# Nanobody Variants Against a PepSY-like Domain

The target was a beta-lactamase-inhibitor-like PepSY-like domain-containing protein from Bacteroidales.

Target sequence: MPAPISEFVSRYFPEQDVTEFGSTDDGYLVRLRNSAAITFNNNYYWLSINGYGGTLPQMLLFDEFPPALYEHLQAMEELNNVYAVSRDHRSYFVRLLDSDISYDIATGDITRKN

Starting nanobody, numbered sequentially along the chain: QVQLVETGGGLVQTGGSLRLSCKASGRIRTTNAMGWFRQAPGKERDFVAKISWSSGYTTYADSVKGRFTISRDNASNMVYLLMNNLKPEDTAVYYCAAALMGGTGYYLPEAYDYWGQGTQVTVSS

Structure prediction before any mutation:
């Protein structure tokens, strides 16, 4: 497992064992004992983080989310309700308990879908 | 939408110290991380250091670990690079950069969306 990926897992999921590691032409997949899954591109940028019934770690949100997105979730009192996130070159897509949020990377604009 | 201006470059003797500064302005709340890169004549831009804006988590290139320190001042929107024990090999133009997306690919220039104009550092023997 590439060092940047193992460092990511140990930093944000320190009490989880890796149960699956796969590589493809397009990137990497990590699955954890608690069912969480992370995908990375070939440059080790995470593309998706899914708790699969669990919430995402607070340190991950604080460190990996842009301040505007983090502060918005904090103001909504939703930091403890983040179940998944994905991103592409344009947006973050955050899954909450009863709604989804998109965040525009370039502008910081946030849209909520119930 | 983020503007970056570097200052603090100059001529310094081997073993000396220098502190670079980067003033960030504009939509800085969309910035996940700040970095320093350097480019020697005829070479590509090389990663030096990165700091996460919210958490202050830092990462360094192996060639500068223990000698260079990246830091930030959120109140003034400043990022600093303190360079100690400078060597002739550290001679380069130093660039401040801002990344809108965080991640472990921070060592690649392509990971950064905004760049300053650069400041020259020259280390004499």

Every structure and effect reported here was computed rather than measured.

## 1. S55L

In the binder's CDR2, S55 lay against target F62 and hydrogen-bonded to target D63. S55L appeared to impair predicted binding severely, and the starting design remained the template. No reliable complex emerged. Leucine lacks the hydroxyl that suited D63 and may also have been too bulky.

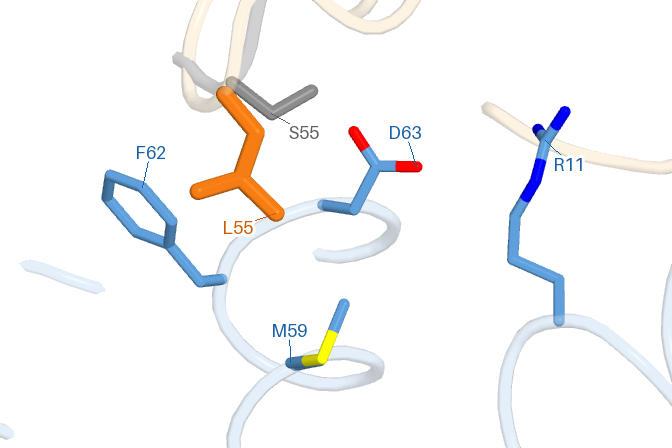
S55L near target F62 and D63, with the old side chain gray, the new one orange and target residues blue. Here and below, any dashes link polar atoms that lie close in one sampled model; some don't hold up in repeat predictions, and the text doesn't count them.

## 2. M101Y

M101, in CDR3, rested on target R87 and I105. Carrying M101Y, the binder was predicted to bind far more weakly than the template. Its placement was uncertain, but a rigid ring may not fit where flexible methionine could adapt to two neighbors.

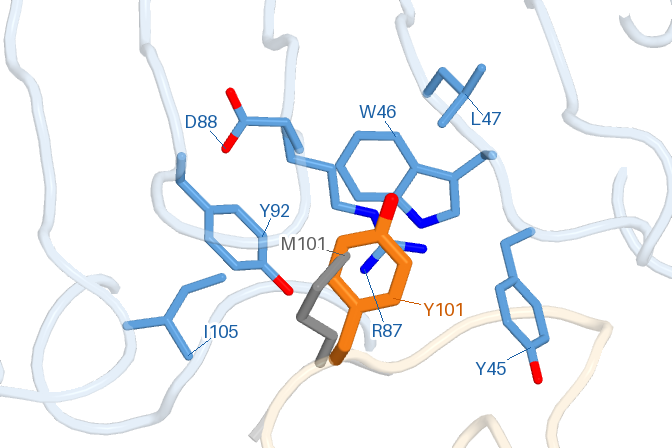
M101Y with target R87, Y92 and I105.

## 3. R29L

R29, in CDR1, formed a salt bridge with target E71 and a main-chain hydrogen bond with target A68. With R29L installed, the model gave a superior binder, which became the template. Leucine kept the main-chain bond and packed against A68. Nonpolar contact with this helix was probably worth more than the salt bridge, since exposed charge pairs compete with water.

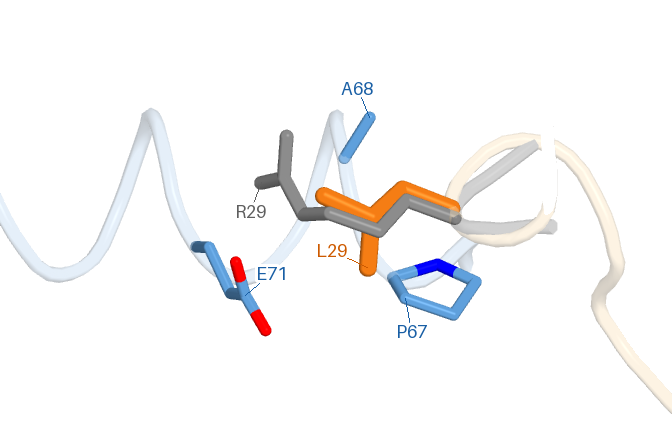
R29L beside target P67, A68 and E71.

## 4. N32Q

N32, in CDR1, hydrogen-bonded to the backbone of target E64 and F65. Predicted affinity for N32Q fell far below the template's. Glutamine bonded to the target's D63 and E64 backbone and to Y92, and packed on E64. Binder L29 gained contact with target E71, while binder M101 lost target I105. The extra methylene may have shifted the fit at a cost the new bonds could not repay.

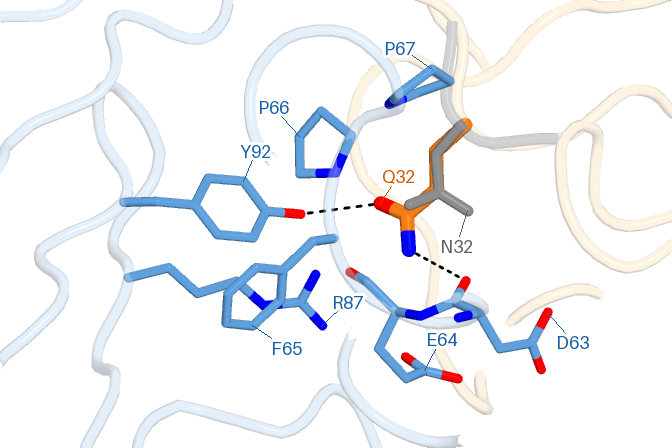
N32Q among target D63, E64, F65 and Y92.

## 5. L29Y

Binder L29 packed against target A68 and shared a main-chain bond with it. L29Y appeared to weaken modelled binding greatly. The bond survived, but the packing disappeared, as did binder W53's contact with target P67. New hydrogen bonds from binder N32 and Y106 to target D63 and E7 did not compensate. The ring probably sat poorly against the helix.

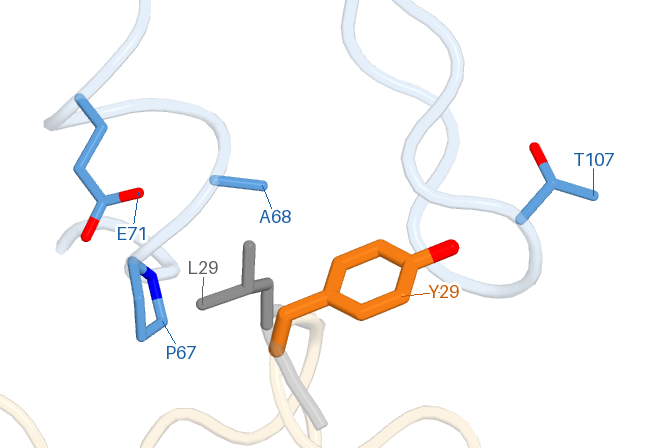
L29Y near target P67, A68 and E71.

## 6. G102T

The backbone of G102, in CDR3, hydrogen-bonded to target R87. Carrying G102T, the binder was heavily impaired in predicted binding. The model could not place it with confidence. Glycine permits close approach and unusual backbone angles, either of which a branched side chain could deny.

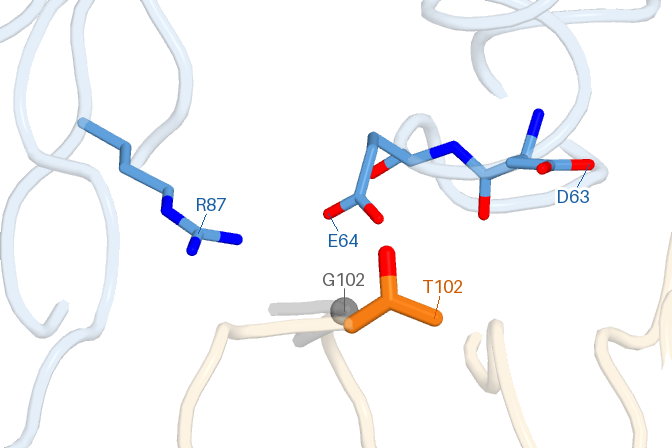
G102T laid onto the earlier design's pose, with target D63, E64 and R87.

## 7. T104N

T104, in CDR3, touched target P4, F8 and Y44 and hydrogen-bonded to the Y44 backbone. With T104N installed, the prediction was for a roughly equivalent binder, and the template stayed unchanged. Asparagine added a bond to the P4 backbone but lost F8. Elsewhere, binder L29 gained target P67, while binder G103 and A111 lost target E64 and Y45, respectively. Gains and losses seemed to cancel.

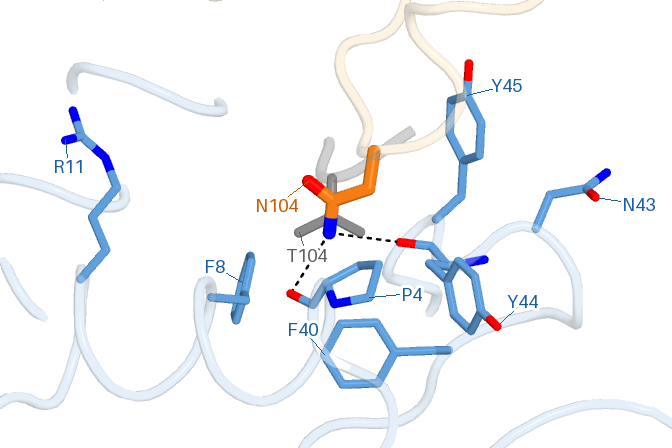
T104N with target P4, F8 and Y44.

## 8. S52Y

S52, in CDR2, only grazed target D63. Computed affinity for S52Y rose far above the template's, and the mutation was carried forward. Tyrosine packed against target D63 and E64 and hydrogen-bonded to E64, while binder L29 gained contact with target P67. The ring likely filled space that serine had left empty, bringing a polar group to an acidic patch.

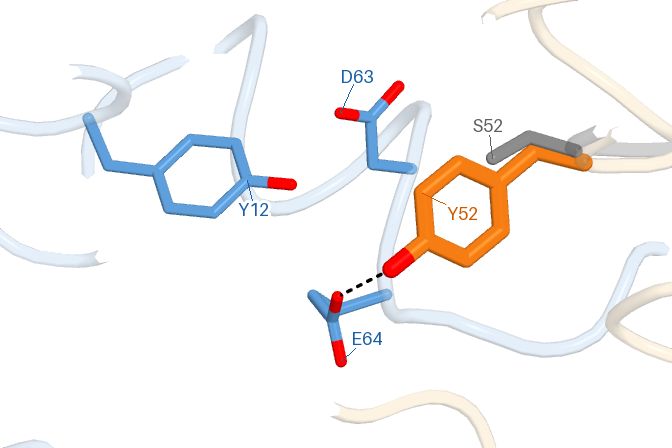
S52Y beside target Y12, D63 and E64.

## 9. L29F

Binder L29 now lay against both P67 and A68 of the target. L29F appeared to reduce predicted binding sharply. Only the main-chain bond to A68 remained at this position, and binder N32 lost contact with target P66. Since phenylalanine fared as tyrosine had, the aromatic shape was a likelier obstacle than the hydroxyl.

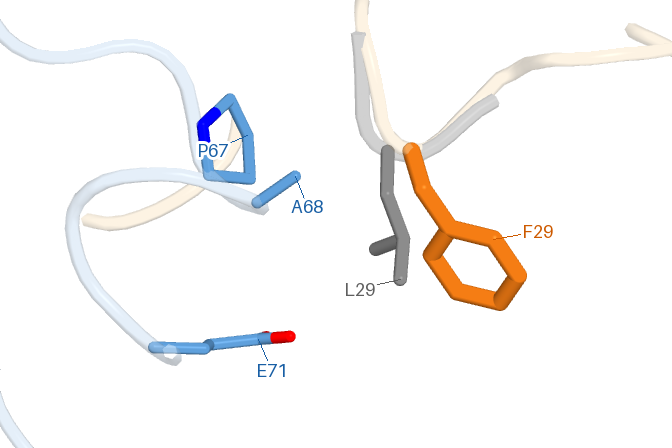
L29F near target P67, A68 and E71.

## 10. G102D

Binder G102 still met target R87 through a backbone hydrogen bond. Carrying G102D, the binder was expected to bind much more poorly than the template. No dependable arrangement was found. Although aspartate could in principle pair with arginine, there may have been no room for a side chain.

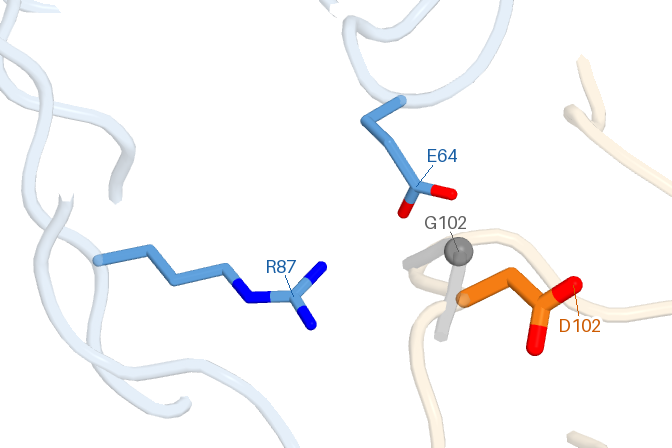
G102D with target E64 and R87.

## 11. L100W

L100, in CDR3, packed against I105 in a target loop. With L100W installed, the model gave a markedly inferior binder. Its position on the target was unresolved. Tryptophan is also hydrophobic, but its broad indole may have overfilled a contact suited to two aliphatic side chains.

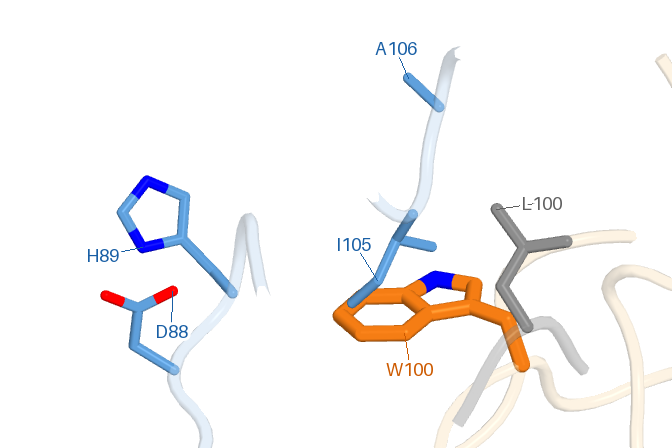
L100W near target D88, I105 and A106.

## 12. W53P

W53, in CDR2, rested on target P67. Predicted affinity for W53P showed a steep decline from the template. The complex could not be modelled convincingly. Aromatic rings pack well on proline, and the mutation removed that surface while possibly distorting the binder's loop.

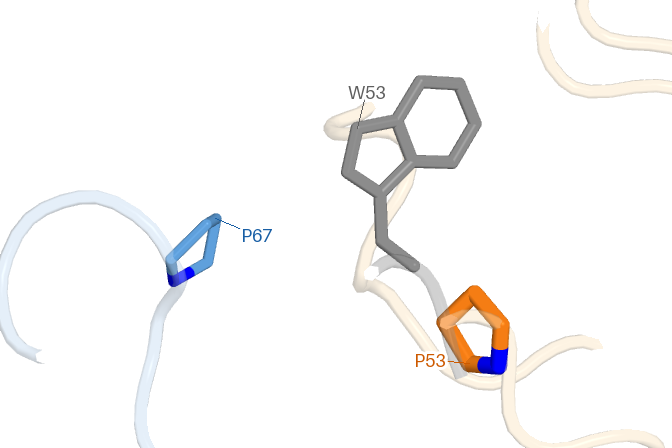
W53P beside target P67.

## 13. S55G

Binder S55 retained its contact with target F62 and its hydrogen bond to target D63. S55G appeared to impair predicted binding, plainly though less than leucine had. Glycine hardly reached either residue, and binder N32 lost its bond to the target's E64 backbone. Together, the two variants suggested a need for a small side chain able to hydrogen-bond.

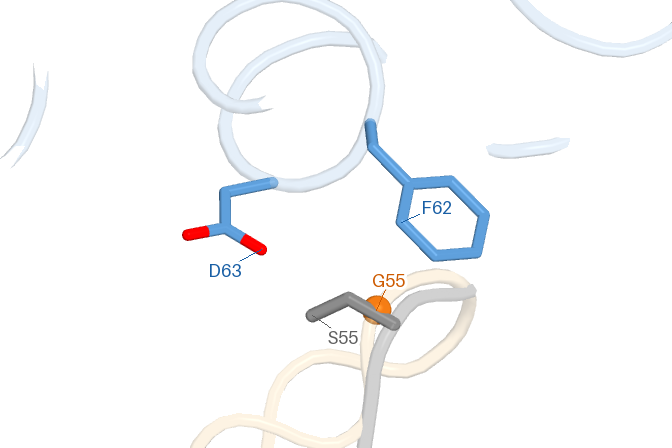
S55G with target F62 and D63.

## 14. N32K

Binder N32 at this stage bonded to the backbone of target E64 and touched target P66. Carrying N32K, the binder suffered a large loss in computed binding. It had no trustworthy placement, despite the acidic target residues nearby. As with glutamine, a longer side chain probably exceeded the space available.

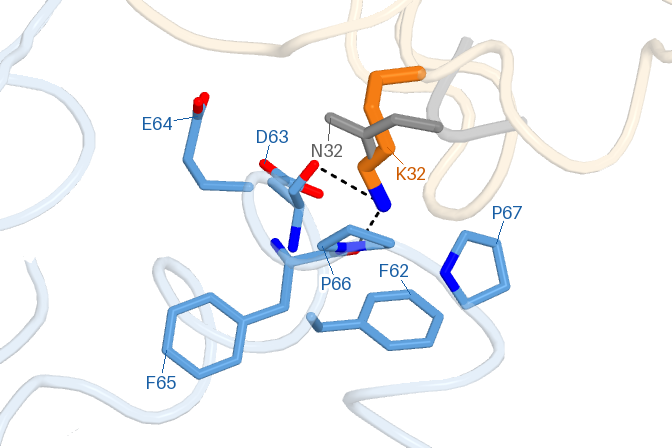
N32K among target D63, E64, F65 and P66.

## 15. G102E

Binder G102 offered target R87 only its backbone. With G102E installed, the binder was predicted to be far inferior. Again no credible complex was obtained. Neutral threonine and both acids had fared alike, pointing to limited space or backbone geometry more than to charge.

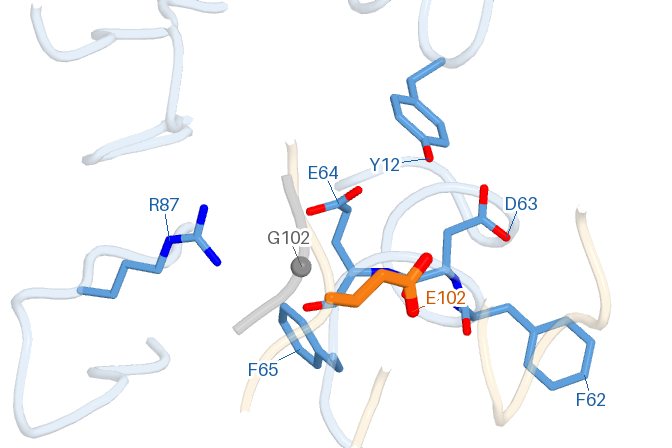
G102E laid onto the earlier design's pose, with target D63, E64 and R87.

## 16. T31V

T31, in CDR1, made only glancing contact with target P67. Predicted affinity for T31V improved on the template, and the mutation was kept. Valine was equally peripheral, so the contacts did not explain the gain. Exchanging a hydroxyl for a methyl may have influenced the loop itself.

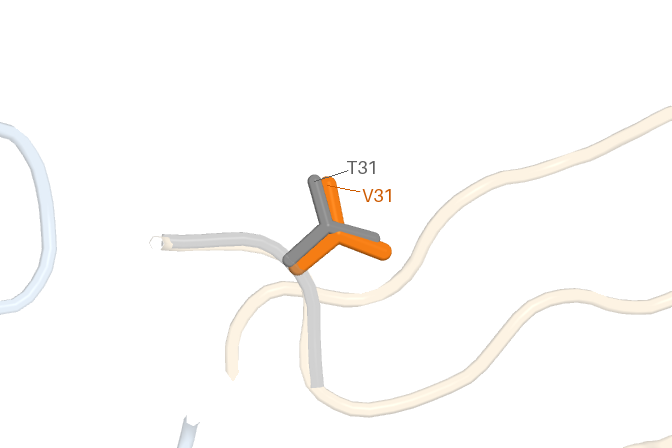
T31V, with no target residue close enough to be drawn.

## 17. Y52W

Binder Y52 packed on target D63 and E64 and hydrogen-bonded to E64. Y52W appeared to damage modelled binding badly. Tryptophan kept the bond and the D63 contact but no longer packed on E64. Binder L29, N32 and L108 lost target P67, P66 and N43, respectively, suggesting that the larger ring unsettled the wider interface.

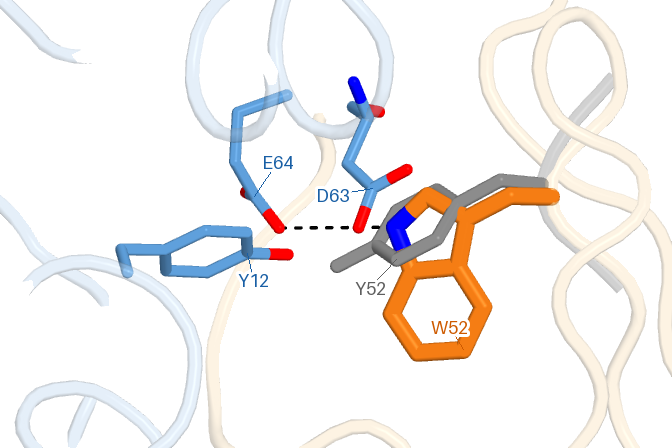
Y52W beside target Y12, D63 and E64.

## 18. S54D

S54, in CDR2, lay against target F62. Carrying S54D, the binder was predicted to be much weaker than the template. Its binding mode remained uncertain. A carboxylate would likely be costly to strip of water beside phenylalanine, on a target surface that was already acidic.

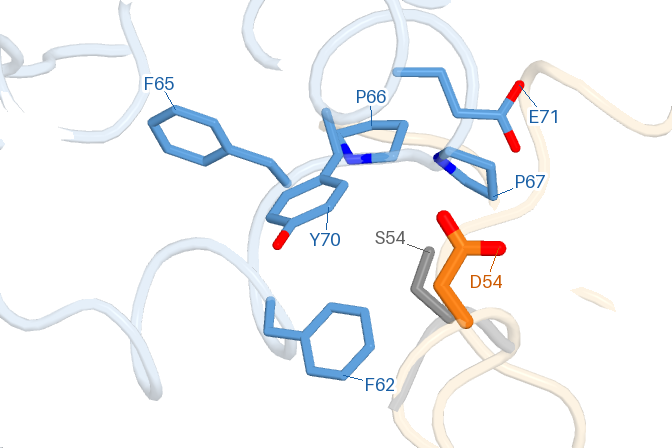
S54D laid onto the earlier design's pose, with target F62, P67 and E71.

## The resulting design

The best design carried R29L, S52Y and T31V. It was predicted to bind far better than the starting nanobody, with a confidently modelled interface.

Final sequence: QVQLVETGGGLVQTGGSLRLSCKASGRILTVNAMGWFRQAPGKERDFVAKIYWSSGYTTYADSVKGRFTISRDNASNMVYLLMNNLKPEDTAVYYCAAALMGGTGYYLPEAYDYWGQGTQVTVSS

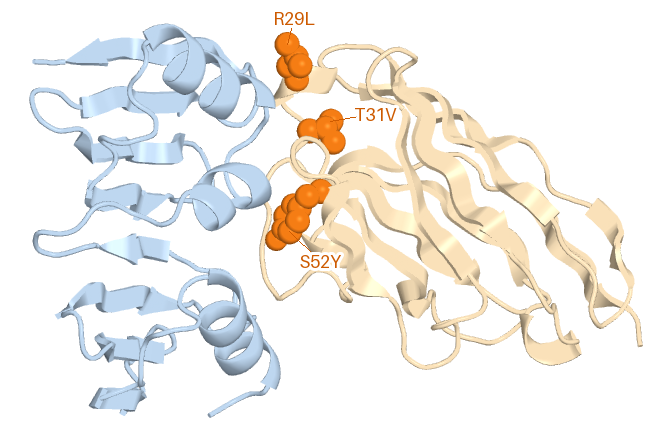
The final complex, with the target pale blue, the binder pale orange and the side chains that differ from the start as orange spheres.

## What the predictions favored

Much of the interface centered on the target stretch from F62 to A68. At its acidic D63 and E64, the predictions favored binder tyrosine at 52, combining packing with a hydrogen bond, and a small hydroxyl-bearing serine at 55. Serine at 54 suited target F62, and compact asparagine at 32 suited target P66. Target P67 and A68 were best met by aliphatic leucine at binder position 29, with W53 also covering P67. Valine was preferred at binder position 31 for unclear reasons.

In CDR3, the predictions favored leucine at 100 and methionine at 101 against target I105, and glycine at 102 beside target R87. Binder position 104 accepted threonine or asparagine, both bonding to the target's Y44 backbone. Binder R27, Y57, G103, L108 and A111 also made contacts but were not varied.

The changes to avoid in the binder were aromatic rings at 29, 100 and 101, tryptophan at 52, proline at 53, aspartate at 54, leucine or glycine at 55, longer residues at 32, and probably any side chain at 102. Added bulk was favored only at 52, where the original residue had scarcely reached the target, and even there it had a limit.